# Nanobody mutations against a Xanthomonas GDSL-type esterase/lipase

The surface covered by this nanobody, on a GDSL-type esterase/lipase family protein from Xanthomonas, consists mostly of loops that mix aromatic and aliphatic side chains with several aspartates. All structures and binding effects here were computed, and none was measured.

Target: NAGISGGRVLRDRMGQNALARLDRDVLAQPGVRTLILLMGINDISWYGTPFAPDDAPVPAEDLIAGYRQVLQRAQAHGLRVIGATLTPFEGALPDSPIPGYYSPQKEAVRQQVNAWLRAGNGFDAILDFDALLRDPAHPTRMRADMDSGDHLHPGDAGYAAMAEAAAQLLGATAAASTSAATDAVDTDAAAR

Starting nanobody: QVQLQESGGGTVQPGGSLKLSCSAAPESNFRPIADGWFRQAPGQEREFVAGIPAGFGPTYYADSVKGRFTISRDNAMNAVYLQMNSVKAEDTAVYYCAALYRKRSRGKVRAFLYWGQGTQVTVSS

This is the structural model for those sequences.
């Protein structure tokens, strides 16, 4: 849905994809007042796999720069912008023929981005989906009861918890934003 | 099971354009993870050309095709495309689509990589 973008921060080499989607799917839509920015895992996870073998590692500062561009443009158009921490993905795609999807180096980037998000950094609010979905005993892994089984996508309970957290946050702001939060969760479910 | 079928191959002059398509027919319980195009010239190993995650995210390209090729996906049609512009002689190859899917089953989720049969692209003057 146009009110919430499920998922990605553009890199220099990809150019204007996130900004173009922001413009087309959010800023051009009447009635949108809140954006939940749930992006970044694909920017971290695919480089160095067989589906992106020539792409260089993405450092946290590149992701952060992309977040700032989206944040600045959305806020300049009067939107409230809510950041969301990146959820755990150790063990992602078990038995997958795709090596390299997760690594300690990629985890370090996720942690750096999440620390930056938790610090606020100009967002109107932060949804800490990492804390919500992670296994407290193994915080680089998703809780089994929140996991779809692929260690990457939340299952039904995980998406419900995310939607509830978003609804609670948006209940403290504006009613028009409830549809946007639901759409972000639905977008992630469709990708799974 | 997922069946993939490429189309759109053929002969094209250097500097020209060609668009390849890959239609996917997934069985129930399969969900897409990522799609890609790979190619194999005679006597060479299959090499990556372009990749696209099924959800939102950047597209990826081999260095040899960056700026010239564009991968895209139509989720409603279960189709993946490769727009080839400014083609060169070294782009001559059999092009294969590949699709990574996950299957939800009782108690397990597994990922499977599927390949199409290939479509020939020949760049010749």
């Amino acid at each position: 849905n146009a009110g919430i973008s499920g998922g990605r921060v553009l890199r220099d080499r990809m150019g204007q994809n996130a900004l173009a989607r922001l413009d087309r799917d959010v800023l051009a839509q009447p009635g949108v007042r809140t954006l939940i920015l749930l992006m970044g895992i694909n920017d971290i996870s695919w480089y160095g796999t067989p589906f992106a073998p020539d792409d260089a590692p993405v450092p946290a500062e590149d992701l952060i720069a992309g977040y700032r561009q989206v944040l600045q443009r959305a806020q300049a158009h009067g939107l409230r912008v809510i950041g969301a921490t990146l959820t755990p993905f150790e063990g992602a795609l078990p038995d997958s023929p795709i090596p390299g999807y997760y690594s300690p180096q990629k985890e370090a980037v996720r942690q750096q981005v999440n620390a930056w998000l938790r610090a606020g950094n100009g967002f109107d609010a932060i949804l800490d989906f990492d804390a919500l979905l992670r296994d407290p005993a193994h915080p680089t892994r998703m809780r089994a009861d929140m996991d779809s089984g692929d260690h990457l996508h939340p299952g039904d309970a995980g998406y419900a918890a995310m939607a509830e957290a978003a609804a609670q946050l948006l209940g403290a702001t504006a009613a028009a934003s409830t549809s946007a939060a639901t759409d972000a969760v639905d977008t992630d479910a469709a990708a799974r | 099971q997922v069946q993939l079928q490429e189309s759109g191959g053929g002969t094209v002059q250097p500097g020209g354009s060609l668009k390849l398509s890959c239609s996917a027919a997934p069985e129930s319980n399969f969900r897409p993870i990522a799609d890609g195009w790979f190619r194999q010239a005679p006597g060479q190993e299959r090499e990556f050309v372009a990749g696209i995650p099924a959800g939102f995210g950047p597209t990826y390209y081999a260095d040899s095709v960056k700026g010239r090729f564009t991968i895209s996906r139509d989720n409603a049609m279960n189709a993946v495309y490769l727009q080839m512009n400014s083609v060169k002689a070294e782009d001559t190859a059999v092009y294969y689509c590949a699709a990574l899917y996950r299957k939800r089953s009782r108690g397990k989720v597994r990922a499977f990589l599927y390949w199409g049969q290939g479509t020939q692209v020949t760049v010749s003057s």

Numbering is sequential along each chain, with no antibody scheme applied. Mutations are always in the binder. Each variant was made from and compared with the reference, the best design up to that point.

## G51N/Y60G

In CDR2, G51 grazed target F51, while Y60 lay against target W46, A52 and D55 and hydrogen-bonded to the backbone of target N42. Predicted binding was greatly reduced, and no reliable pose emerged. Losing the tyrosine ring may have hollowed out the interface, though the asparagine could also have contributed.

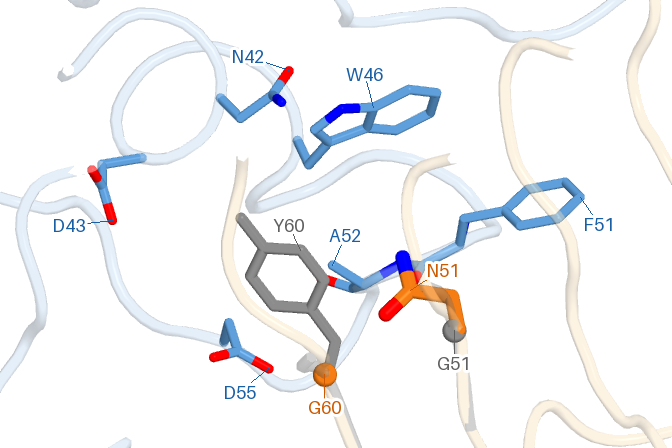
G51N/Y60G laid onto the earlier pose near target N42, W46 and F51, with old side chains gray, new ones orange and target residues blue. Throughout, dashed lines are the polar contacts of just the one model drawn; the discussion ignores those that don't recur across predictions.

## I33F

I33 in CDR1 rested on target W46 and L93. Phenylalanine improved predicted binding, and this variant became the reference. The ring kept those partners and also reached target I98, Y101, L152 and H153, probably filling a largely hydrophobic pocket more completely. Binder A111 also gained a backbone hydrogen bond to target S96.

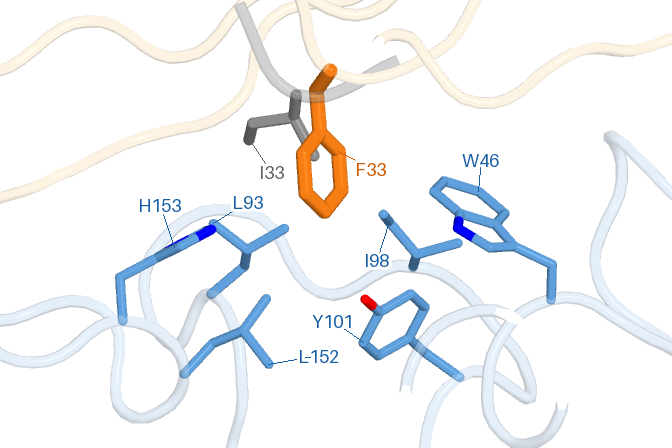
I33F among target W46, L93, I98, Y101, L152 and H153.

## F33V/A111P

F33 occupied that pocket, and A111 in CDR3 touched target L93 alongside its bond to target S96. The pair sharply reduced predicted binding and left the pose uncertain. Valine would fill less of the pocket, and proline lacks a backbone NH to donate, so either could have been responsible.

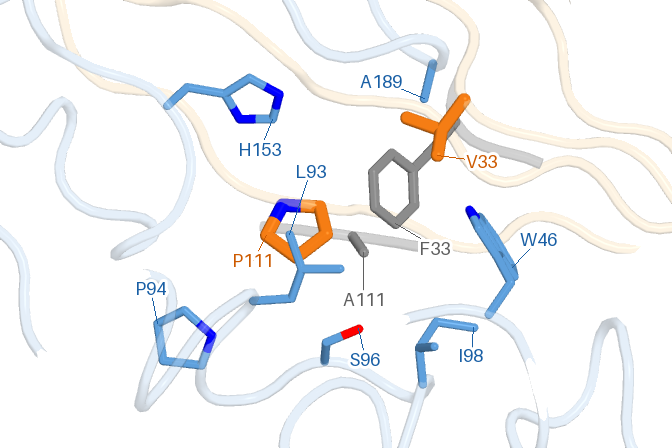
F33V/A111P with target W46, L93, S96 and H153.

## A111S

This mutation added a hydroxyl to the alanine beside target L93 and S96. Predicted binding was essentially unchanged. Serine lost the L93 contact but kept the backbone bond, suggesting that the alanine side chain contributed little.

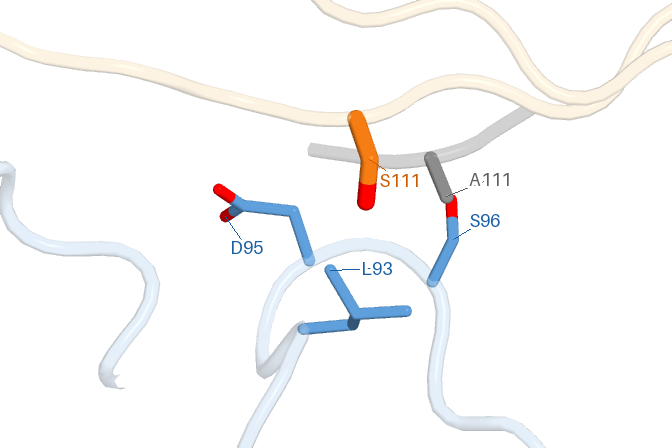
A111S beside target L93, D95 and S96.

## G51L/F56Y

G51 only brushed target F51, and F56, also in CDR2, leaned on target R21. Together the mutations left predicted binding about the same. L51 met target W46 and F51, while Y56 kept R21 and added target T187 and a backbone hydrogen bond to target N42. The extra contacts brought no evident gain, and neither mutation was kept.

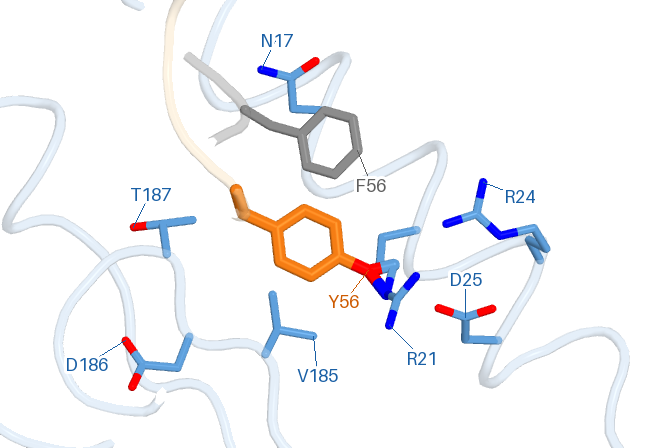
F56Y near target R21 and T187.

## P58S

P58 in CDR2 had no consistent partner in the reference. With serine, predicted binding stayed level. The new residue only skimmed target R8, M14 and D43, as might be expected at the interface rim.

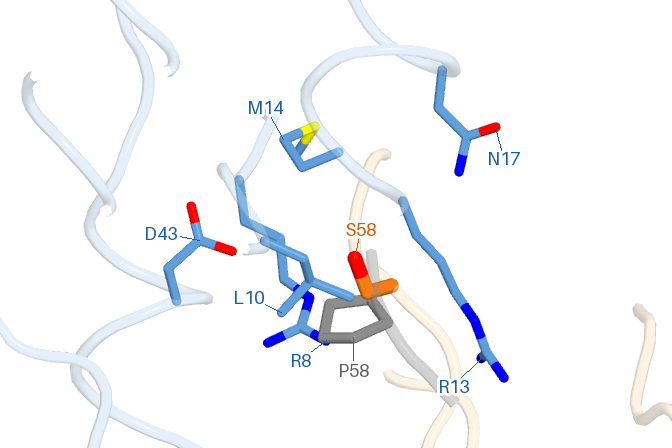
P58S near target R8, M14 and D43.

## D35M/P58S

D35 in CDR1 lightly touched target F51, and P58 again lacked a steady contact. This time predicted binding was strongly reduced, with no dependable pose. Since P58S alone had been tolerated, D35M was the likely cause. The aspartate's faint target contact did not explain the loss.

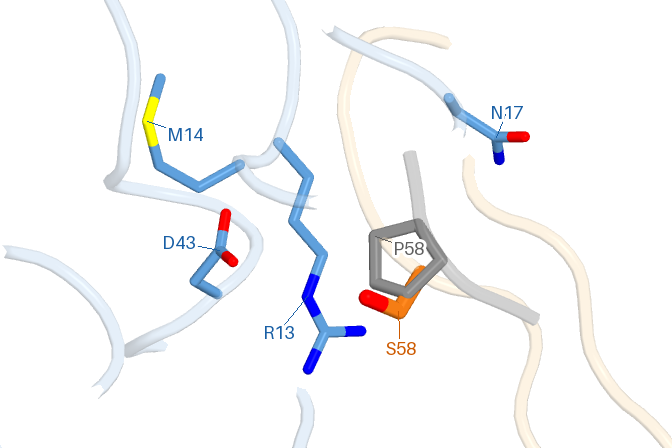
P58S laid onto the earlier pose near target R13, M14 and D43.

## F56Y/K108R

F56 sat against target R21, and K108 in CDR3 just reached target D95. Predicted binding was unchanged overall. Y56 stayed on R21 and R108 formed a salt bridge with D95. Such ion pairs often gain little when exposed, because water competes for both charges.

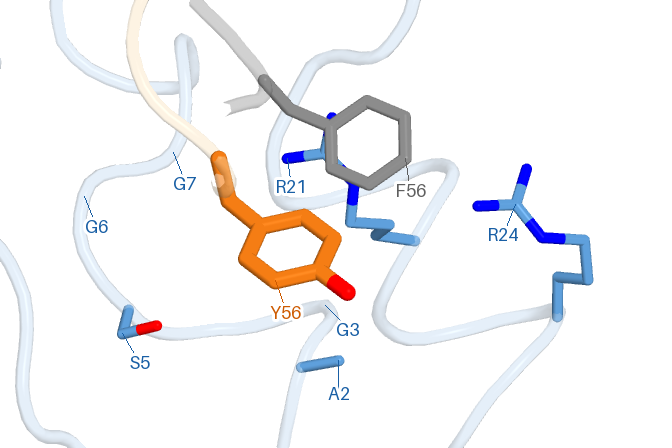
F56Y near target R21 and R24.

## L100I

L100 in CDR3 contacted target W46 and F51. Its isomer made no real difference to predicted binding. I100 kept F51 and traded W46 for target I98, while binder A111 lost its bond to target S96. Either aliphatic shape appeared to suit this hydrophobic patch.

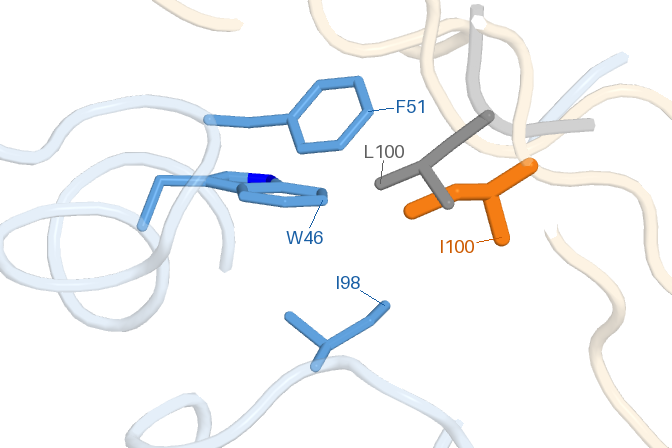
L100I among target W46, F51 and I98.

## P58E/V109S

P58 had no stable partner, while V109 in CDR3 pressed against target D150. The combination improved predicted binding and became the reference. The pose shifted: S109 made backbone-to-backbone hydrogen bonds with target S148 and D150 and also hydrogen-bonded separately to D150, whereas E58 merely grazed target R13. Binder R102 gained a hydrogen bond to target H153. Serine plausibly suited the acidic loop better than valine, but neither mutation was tested alone.

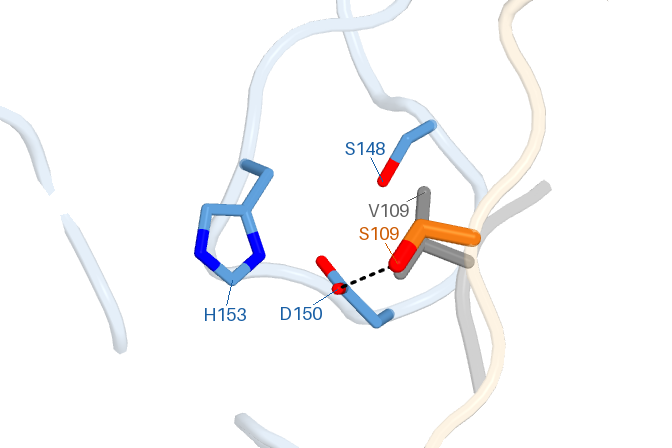
V109S with target S148, D150 and H153, the old binder laid onto the new pose.

## F56I

F56 now lay on target D12 and R21, with a backbone hydrogen bond to target N17. Isoleucine left predicted binding much as it was. I56 gave up those contacts and hardly reached target N42, suggesting that the ring was dispensable here.

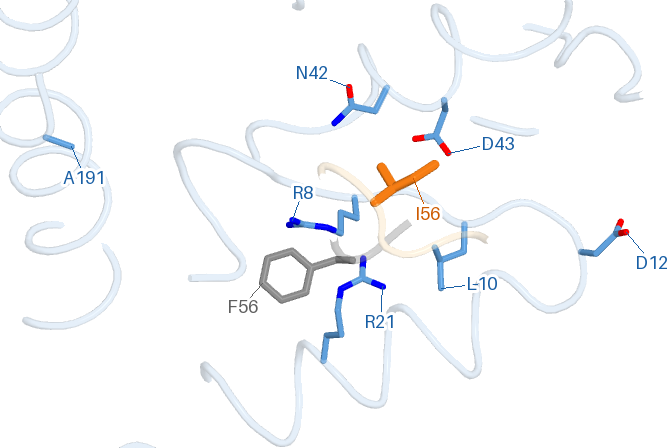
F56I near target D12, R21 and N42.

## G107Y

G107 in CDR3 sat just within reach of target S148, G155 and D156. Predicted binding was heavily reduced by tyrosine, and the complex could not be placed reliably. The ring may have lacked room, or the loop may have needed a backbone conformation that favors glycine.

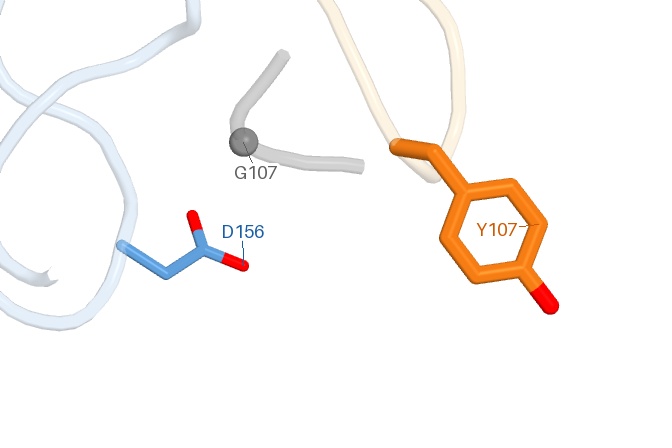
G107Y laid onto the earlier pose beside target D156.

## A34V/F56Y

A34 in CDR1 contacted target W46 and F51, and F56 lay on target D12 and R21. Predicted binding improved, making this the reference. V34 kept the same aromatic partners, and Y56 kept its own while its backbone hydrogen bond moved from target N17 to D12. Binder Y60 regained a contact with target W46. A snugger fit by valine was plausible, since earlier pairs containing F56Y had brought no gain, but those preceded the pose shift and A34V was never isolated.

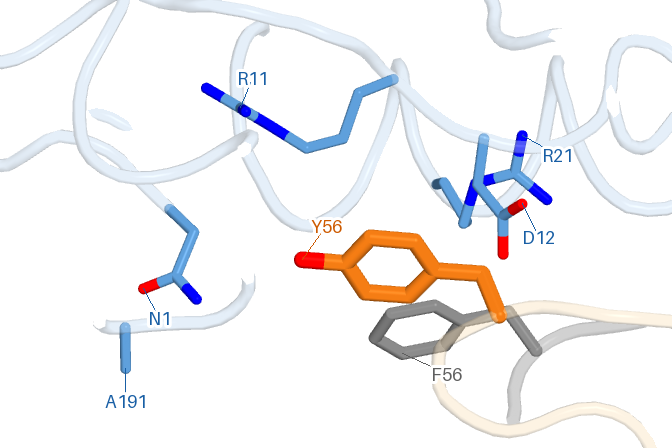
F56Y near target D12 and R21.

## V34Y

V34 sat against target W46 and F51. Tyrosine reduced predicted binding by a wide margin. Y34 still touched both rings, but binder F33 lost target Y101 and binder P53 lost target W46. The bulkier side chain probably pushed its neighbors off the surface.

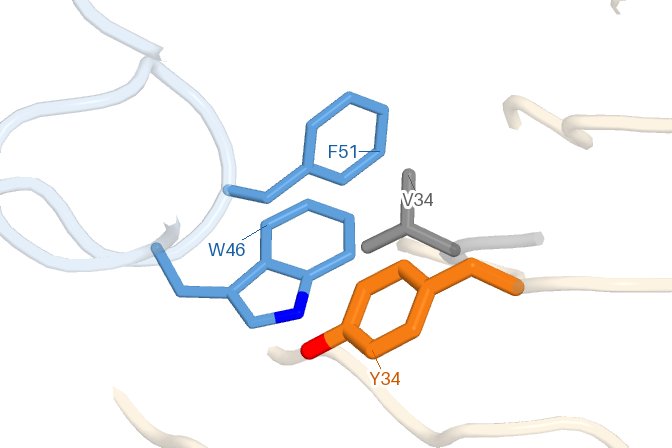
V34Y against target W46 and F51.

## V34S

The same valine, beside target W46 and F51, was changed to serine. Predicted binding was greatly reduced, and no trustworthy pose remained. Alanine had been accommodated earlier, so a hydroxyl against the aromatic rings seemed a likelier problem than small size.

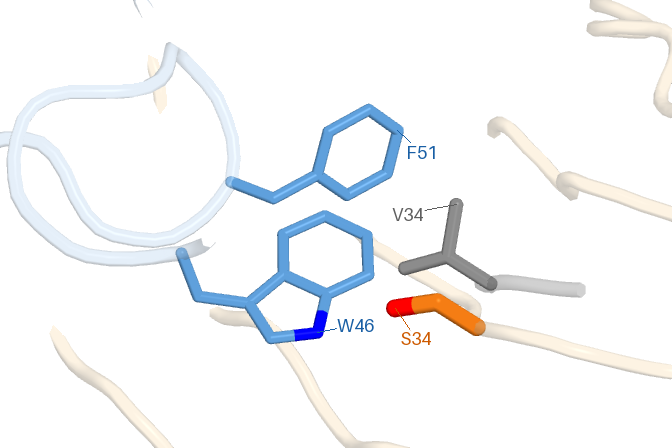
V34S beside target W46 and F51.

## The best design and what the target favors

The best design carried I33F/A34V/F56Y/P58E/V109S. Its predicted binding was greatly improved over the start, and its interface was modelled with confidence.

Final nanobody: QVQLQESGGGTVQPGGSLKLSCSAAPESNFRPFVDGWFRQAPGQEREFVAGIPAGYGETYYADSVKGRFTISRDNAMNAVYLQMNSVKAEDTAVYYCAALYRKRSRGKSRAFLYWGQGTQVTVSS

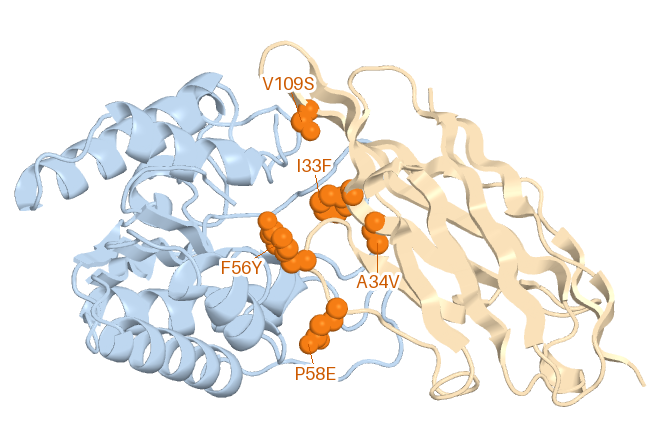
The final complex, with the target pale blue, the binder pale orange and side chains that differ from the start as orange spheres.

The predictions favored a hydrophobic center around target W46 and F51. Binder position 33 suited an aromatic ring reaching target L93, Y101, L152 and H153, and position 34 a small nonpolar side chain. Binder Y60 and framework F38 and F48 completed that patch, with leucine or isoleucine acceptable at 100.

At the acidic edge, the favored design used polar CDR3 residues: S109 and R102 engaged target D150, R110 paired with target D95, and the backbones of A111 and L113 bonded to target S96. Binder positions 56 and 58 accepted varied side chains.

The predictions argued against bulky or polar residues at binder position 34, tyrosine at 107 and probably methionine at 35. G51N/Y60G and F33V/A111P were also disfavored, though only tested as pairs. Extra contacts or an added salt bridge did not necessarily improve predicted binding.